Fitting a minibinder to a pyridoxamine 5'-phosphate oxidase family protein

A phenylalanine on a surface helix, next to an arginine and a stretch of loops, marks the site on this target, a pyridoxamine 5'-phosphate oxidase family protein. The binder is a helical protein of 88 residues. All structures here are computer models, and all outcomes are predicted from them, not measured.

The target sequence is MNELAKEILDTVEVGALATVNADRTPLVTPLHFARLDDSIIWISEPTARHSVNAFRSGKAEFVVWDDKKRAVFLKTNVAEVSESEKEAAMAAYKKKLPSFMPRCQNPQLYVAPIGKLDEKTTTGNWLHFIA

The starting binder is SVVRELARLMARLPEQDRNRVRGMVRAQVVRGEKLDPDAIVALLRDDMPPENLEKVRRVLRFMVENGLPAEVLFSPEFQAEVERLARQ

Computed backbone of the complex, before any changes:
């Protein structure tokens, strides 16, 4: 995977998930996240608007950027972390975010693939990936 | 068995659409709502091809008609069986 993308994804703790509401209006949700291999993961409620939106549409976008004007954009989809992957996902989450604990009544681990660098839309240090 | 037939119906969906169905059903379960096939299909109508919508409808109606709890969809054993059947 691209080394700048890894640096940004492993350093910056909060990104913005873009989803679409049922009425086709946009929703943007800040999320604490971690990287696991070629995916990003986070914890949310299954009933949260961004969760329901992502599963209804089957589509999401995610952006994370640092204070040096470098960014990773993902055009992606959202799945539930499989039972076999839950331990690894939680370990990655806690390693990156040792002081953060999400306050969810019904916590669910989610995963979104990073995909491949799209050189057509990538500009300088604004890296665009398509899953 | 009834659960095995449900797995066959699920296996006809692409993996991404199986995941979407599971996520939407989980939201209903967490809200304490009864599984509502028509409500879920209505929500997906503009976001899924009609042929896949019909497969989703069949899965959910089969569950309701046979009194299967929604939680069957979340069982690791059930998911493994669906994946096995989907590979055939």
């Amino acid at each position: 995977m691209n080394e700048l993308a890894k640096e940004i994804l492993d350093t910056v703790e909060v990104g913005a998930l873009a989803t679409v509401n049922a009425d086709r209006t946009p929703l943007v949700t800040p999320l604490h996240f971690a990287r696991l291999d070629d995916s990003i993961i986070w914890i949310s409620e299954p009933t949260a608007r961004h969760s329901v939106n992502a599963f209804r549409s089957g589509k999401a976008e995610f952006v994370v950027w640092d204070d040096k004007k470098r960014a990773v954009f993902l055009k992606t989809n959202v799945a539930e972390v499989s039972e076999s992957e839950k331990e690894a996902a939680m370990a990655a989450y806690k390693k990156k975010l040792p002081s953060f604990m999400p306050r969810c009544q019904n916590p669910q681990l989610y995963v979104a693939p990073i995909g491949k660098l799209d050189e057509k839309t990538t500009t300088g240090n604004w890296l665009h990936f398509i899953a | 068995s009834v659960v095995r037939e449900l797995a066959r119906l699920m296996a006809r969906l692409p993996e991404q659409d199986r995941n979407r169905v599971r996520g939407m059903v989980r939201a209903q379960v967490v809200r304490g709502e009864k599984l509502d096939p028509d409500a879920i299909v209505a929500l997906l109508r503009d976001d899924m091809p009609p042929e896949n919508l019909e497969k989703v409808r069949r899965v959910l109606r089969f569950m309701v008609e046979n009194g299967l709890p929604a939680e069957v969809l979340f069982s690791p054993e059930f998911q493994a069986e669906v994946e096995r059947l989907a590979r055939q």

The binder's second helix lies across the target's F55, R56 and E80, while its L44, D47 and P76 touch the site nearby. Each candidate makes replacements in the current lead, initially this starting binder, and is compared with it.

The binder's Q16 hydrogen-bonds to the backbone of target G58. Determine whether predicted binding rises after Q16→N. Yes, it rises, and this candidate becomes the current lead. Asparagine rests against target N77, while binder N19 loses its bond to the backbone of target V78. The shorter amide may fit this loop more comfortably, and later models show it reaching G58 too.

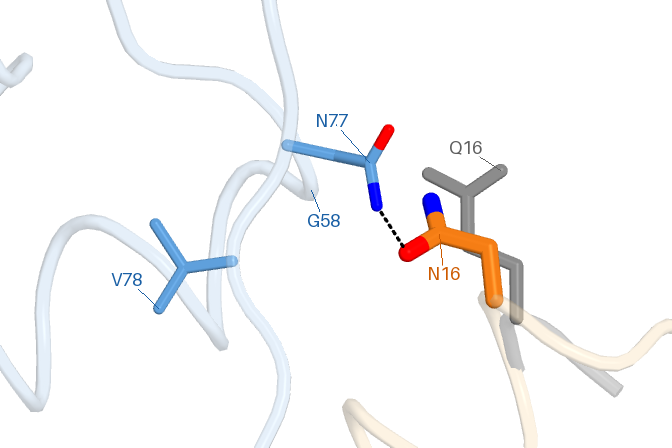
Q16→N beside target G58, N77 and V78, with the old side chain gray, the new one orange and target residues blue. Each close-up shows one of several predicted models, with close polar atoms joined by dashes; the description keeps to bonds found in a majority of the models.

The binder's M24 lies against target F55 and R56. In which direction does M24→W push predicted binding? Sharply downward. Tryptophan touches only F55, the binder shifts, and its R20 loses hold of F55. The large, rigid ring probably cannot fit without displacing the helix.

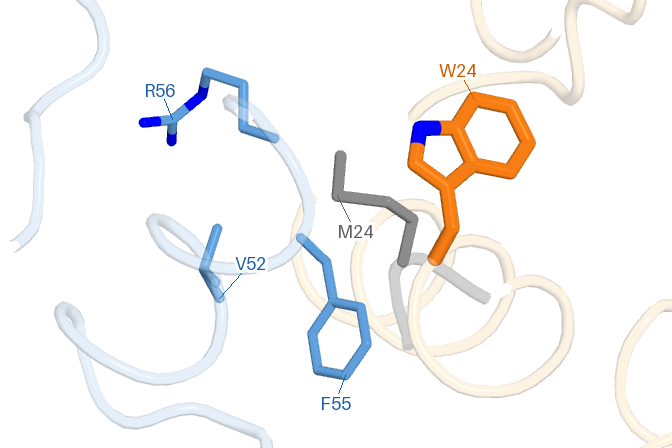
M24→W near target V52, F55 and R56.

Farther along that helix, R31 rests on target T47. In what direction, if any, would R31→T move predicted binding? It stays about level, and the lead is unchanged. Threonine meets target V52 in a shifted pose, where binder R20 loses F55 but E15 and N19 gain hydrogen bonds to target S82 and E80. These changes may cancel.

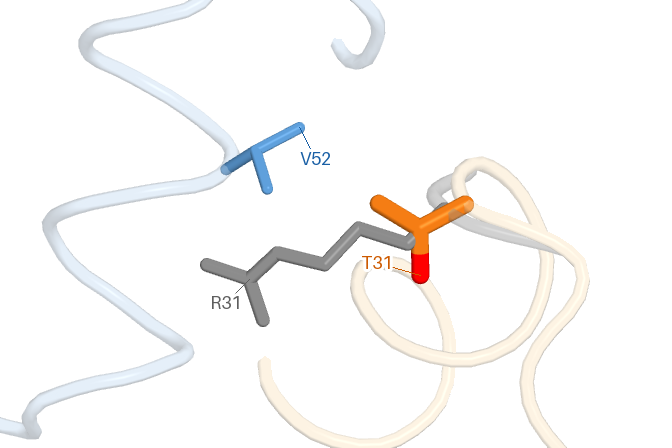
R31→T near target V52, with the old binder overlaid on the new pose.

The binder's G23 only grazes target F55 and E80. How would predicted binding shift with G23→L? It would weaken greatly. Leucine contacts target F55, E80 and Y110, but binder M24 loses target R56, and binder R26 loses its hydrogen bond to target Q108. Glycine probably lets the helix sit close, so a side chain here can act as a wedge.

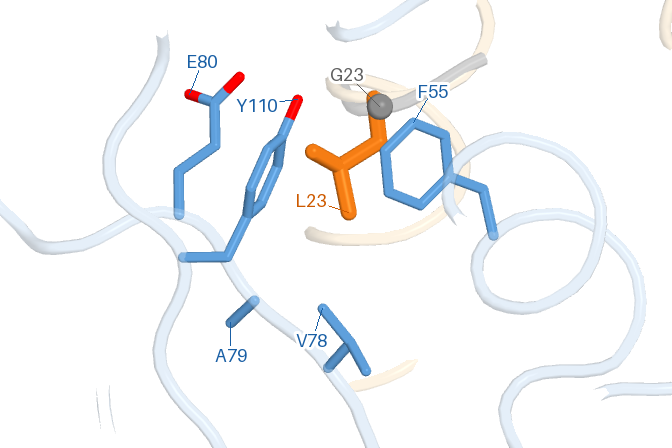
G23→L among target F55, E80 and Y110.

Binder N16 touches target N77, and G23 skims the surface. R20 lies against target F55 and G58 and hydrogen-bonds to the backbone of F55 and R56. Would N16→Q + R20→V + G23→P hurt the predicted grip? Yes, severely, and no reliable complex emerges. Valine cannot make arginine's side-chain hydrogen bonds, proline tends to disrupt helices, and glutamine undoes the earlier gain. Any of these could contribute.

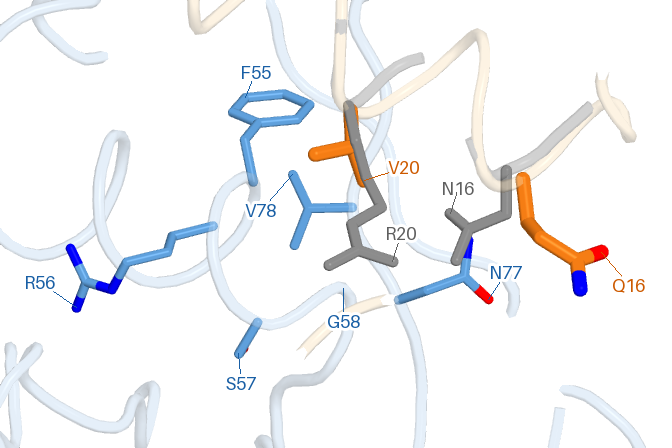
R20→V + N16→Q overlaid on the lead's pose, near target F55, R56, G58 and N77.

Binder A27 lightly brushes target P46, T47 and V52, V72 has no lasting target contact, and P76 rests on target E83. Determine whether predicted binding rises after A27→V + V72→A + P76→A. Yes, it rises, and all three enter the current lead. The replaced positions keep their contacts, and binder R26 no longer lies against target Q108, though their hydrogen bond remains. Valine may suit the nearby nonpolar groups, but the contacts do not explain the gain.

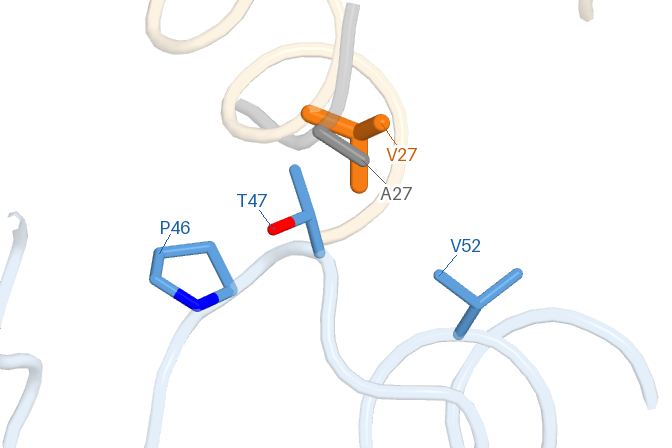
A27→V facing target P46, T47 and V52.

Binder R26 lies against target P46, forms a salt bridge with E80 and hydrogen-bonds to Q108, while binder L44 leans on target R56. In which direction does R26→Q + L44→V push predicted binding? Far downward, leaving the binder without a dependable placement. Neutral glutamine cannot form the salt bridge, and valine has less reach than leucine, so two supports may weaken together.

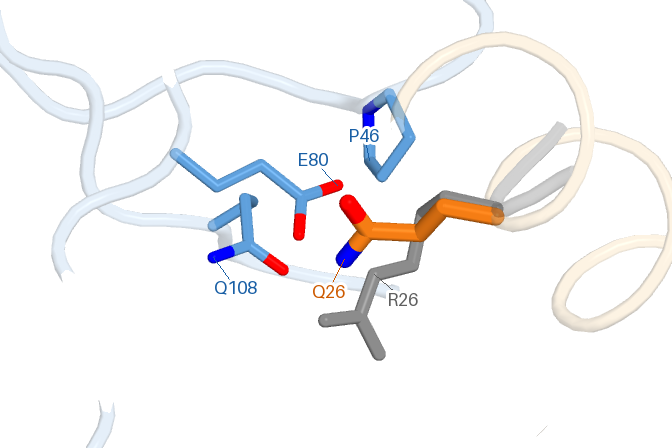
R26→Q overlaid on the lead's pose, near target P46, E80 and Q108.

A70, in the binder's fifth helix, makes no consistent target contact. In what direction, if any, would A70→G move predicted binding? It stays put, and the lead keeps alanine. Glycine also stays clear of the target, and binder V30 loses its touch on target T47. A methyl group this far from the site seems to matter little.

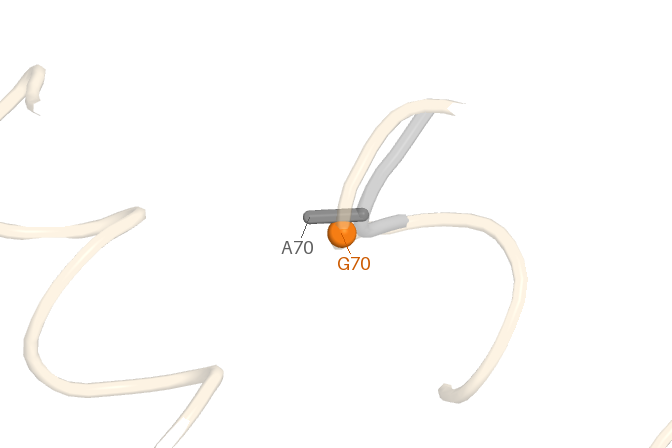
A70→G, with no target residue close enough to draw.

In the current lead, N16 bonds to the backbone of target G58 and touches N77, while A76 rests on target E83. How would predicted binding shift with N16→D + A76→E? It would weaken. Aspartate loses both contacts, and binder R20 slips from target F55 and G58. Glutamate gains hydrogen bonds to target S84 and the E83 backbone, but puts a negative charge beside E83. The lost contacts, the repulsion or both may outweigh the new bonds.

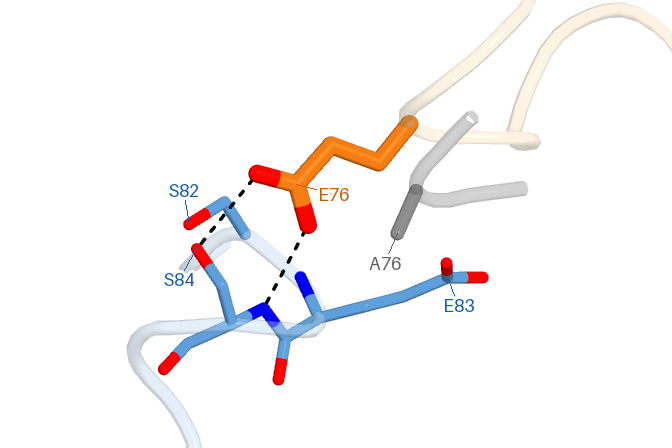
A76→E beside target S82, E83 and S84.

Binder R20 holds the backbone of target F55 and R56, whereas R22 now only grazes target E80. Would R20→T + R22→H hurt the predicted grip? Yes, greatly, and the complex cannot be modelled with confidence. R20 is the likelier cause, since threonine is probably too short to reach the backbone oxygens that arginine engages.

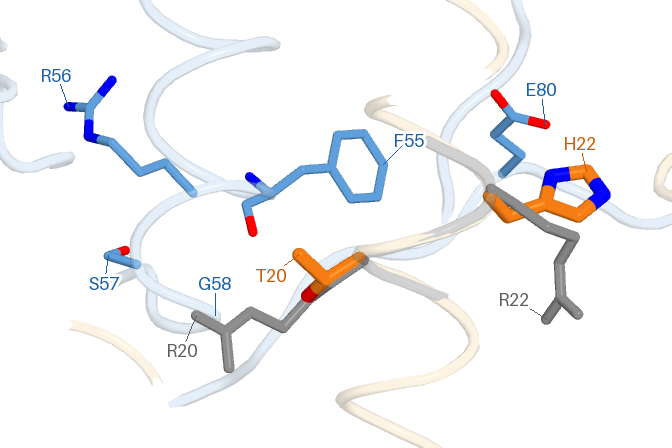
R20→T + R22→H overlaid on the lead's pose, near target F55, R56, G58 and E80.

Binder F74 makes only glancing contact with target E80 and E83, unlike the closely engaged R20. Determine whether predicted binding rises after R20→A + F74→Q. No, it falls steeply, with no trustworthy binding arrangement. Losing F74 might disturb the binder's fold. Still, valine, threonine and alanine at position 20 have each accompanied this result, which points to the arginine without isolating it.

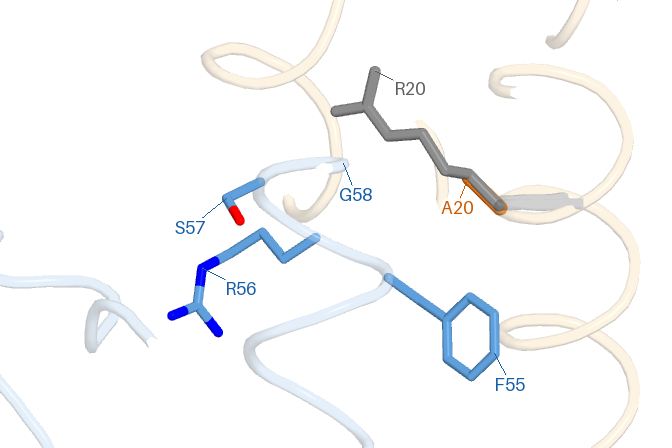
R20→A overlaid on the lead's pose, near target F55, R56, S57 and G58.

Binder N16 meets target G58 and N77, G23 skims F55 and E80, and R31 touches T47. In which direction does N16→L + G23→K + R31→T push predicted binding? Steeply downward, and the binder finds no convincing position. R31→T alone was neutral in an earlier lead, so suspicion falls on the others. Leucine's side chain cannot hydrogen-bond, and lysine probably crowds the close approach at position 23.

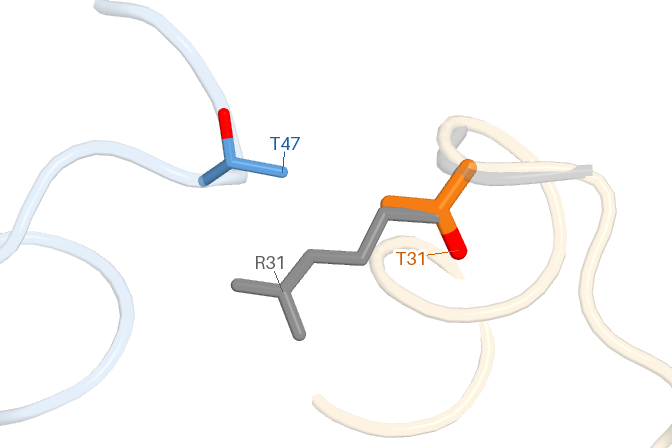
R31→T overlaid on the lead's pose, near target T47.

Binder V27 brushes target P46, T47 and V52, and E81 has no regular partner on the target. In what direction, if any, would V27→A + E81→A move predicted binding? Downward. Alanine at 27 keeps the same light contacts, and binder R26 again lies against target Q108, so the contacts give no clear cause. The result fits a preference for valine, though E81→A may contribute.

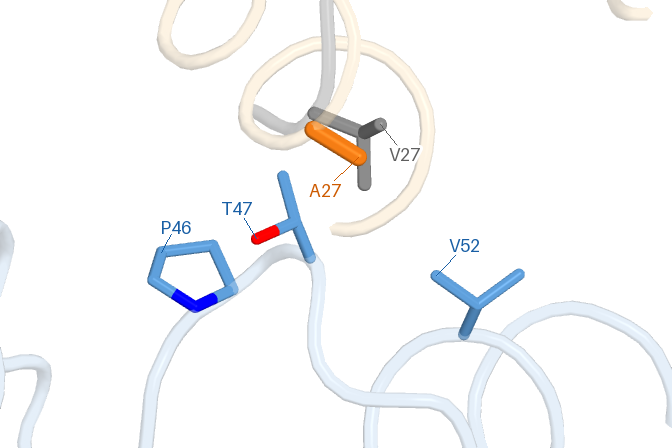
V27→A facing target P46, T47 and V52.

One helical turn from V27 and its light contacts, binder R31 rests on target T47. How would predicted binding shift with V27→A + R31→Y? It would weaken greatly. Both new residues contact target V52, tyrosine also reaches R56, and binder R22 forms a salt bridge with target E80. However, binder N16 loses target N77, and binder V30 loses target P46. The ring may pull the helix out of place, although the smaller residue at 27 could share responsibility.

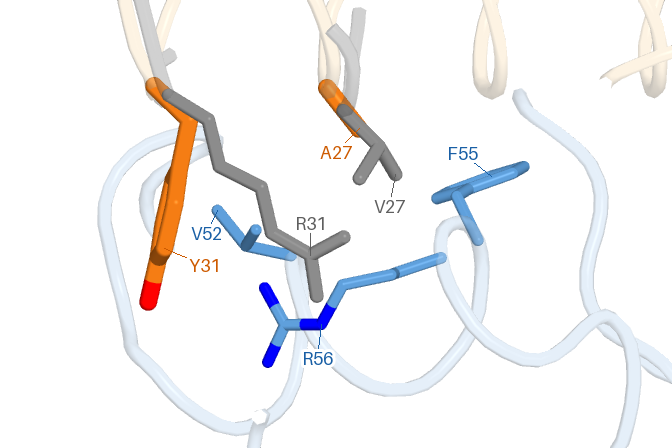
R31→Y + V27→A near target V52, F55 and R56, with the old binder overlaid on the new pose.

Binder G23 skims target F55 and E80, R26 engages P46, E80 and Q108, and L43 just reaches R56. Would G23→Q + R26→K + L43→F hurt the predicted grip? Yes, by a wide margin. Glutamine touches target F55 and hydrogen-bonds to Y110 and the P46 backbone. Lysine keeps the salt bridge and the Q108 bond, and phenylalanine meets target V52 and R56. No single cause is isolated, but crowding at 23 would fit every replacement seen there, however attractive the new contacts look.

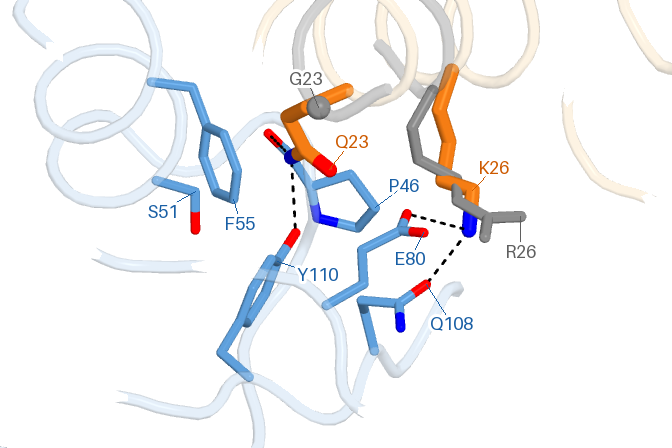
R26→K + G23→Q among target P46, F55, E80, Q108 and Y110.

V3, in the binder's first helix, makes no sustained target contact, and M24 lies against target F55 and R56. Determine whether predicted binding rises after V3→E + M24→L. Yes, it rises, and both join the current lead. Glutamate stays off the target, and leucine touches only F55. Tryptophan also touched only F55, so the difference may be that compact leucine fits without moving the helix. The gain could also come from V3→E.

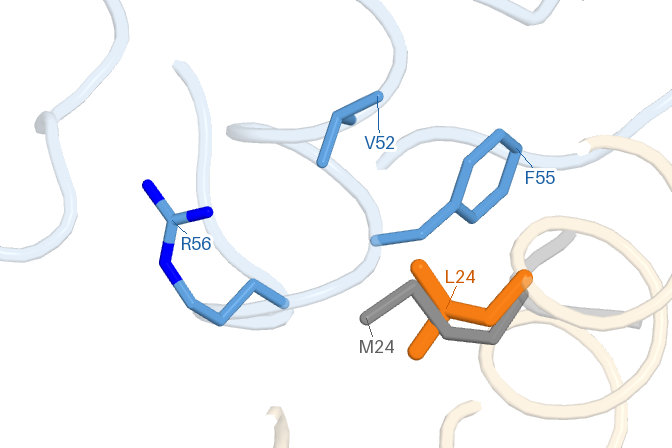
M24→L near target V52, F55 and R56.

Binder N16 still bonds to the backbone of target G58 and touches N77. In which direction does N16→D alone push predicted binding? Far downward. Aspartate holds no stable contact, and the binder shifts. It has nearly asparagine's shape, but is negatively charged and cannot donate a side-chain hydrogen bond to a backbone oxygen. That probably explains the loss, and suggests it also contributed when paired with A76→E.

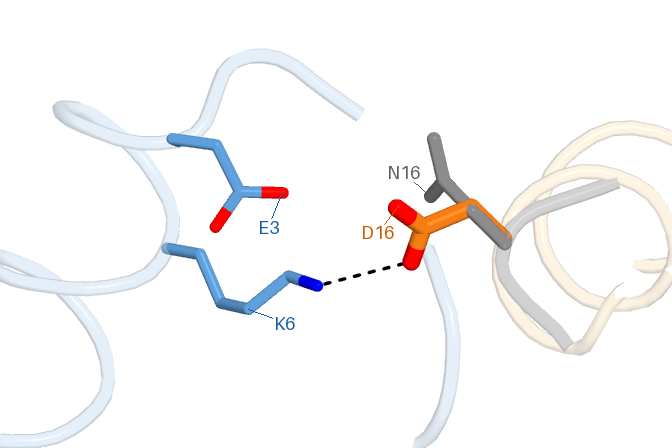
N16→D near target E3 and K6, with the old binder overlaid on the new pose.

Binder R22 makes only faint contact with target E80. In what direction, if any, would R22→W move predicted binding? It stays about level, so the lead keeps arginine. Tryptophan likewise only grazes E80, while binder Q79 gains contacts with target S82 and E83. Position 22 probably points far enough aside to tolerate a large ring.

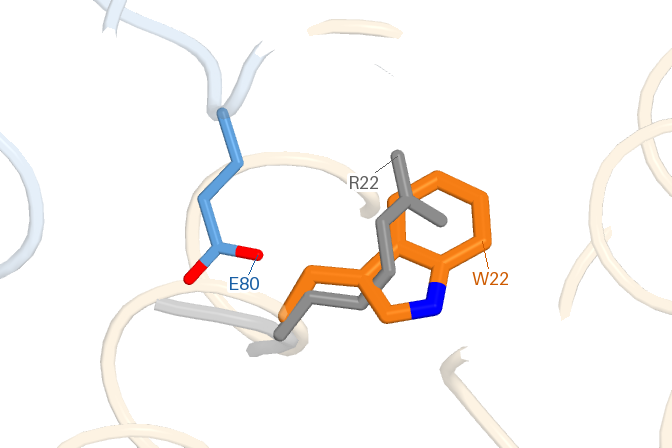
R22→W beside target E80.

The best design carries V3→E + Q16→N + M24→L + A27→V + V72→A + P76→A. It is predicted to bind far better than the start, and its interface is modelled with confidence.

Its sequence is SVERELARLMARLPENDRNRVRGLVRVQVVRGEKLDPDAIVALLRDDMPPENLEKVRRVLRFMVENGLPAEALFSAEFQAEVERLARQ

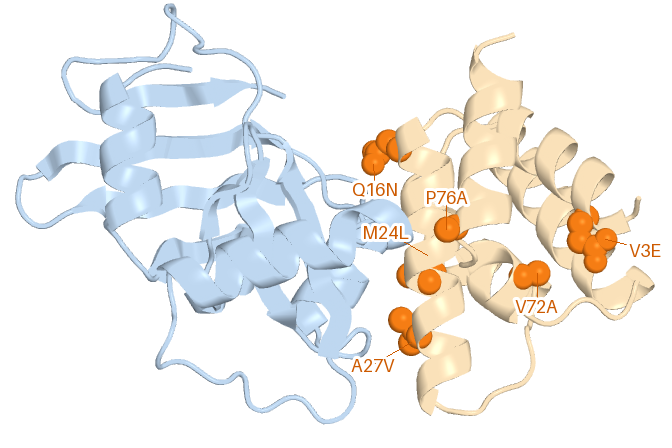
The whole final complex, with the target pale blue, the binder pale orange and side chains that differ from the start as orange spheres.

The predictions favor a binder whose second helix sits close over target F55, with polar anchors on either side. They favor asparagine at binder position 16 for target G58 and N77, arginine at 20 for the backbone of target F55 and R56, and arginine at 26 for target E80 and Q108. Both arginines were replaced only in combinations, so their importance is inferred. Between them, the models prefer glycine at 23 and a moderate nonpolar side chain such as leucine at 24. Valine at 27 is a more tentative preference.

In the final model, binder N19, V30, R31 and A76 add contacts around the site, L44 supports target R56, and D47 forms a salt bridge with target R24. Binder positions 22 and 70 tolerate the single replacements tried, as does 31 with threonine. The predictions argue against aspartate at 16, short side chains at 20, added bulk at 23 and tryptophan at 24. On this surface, they favor keeping the helix closely seated over adding contacts that disturb it.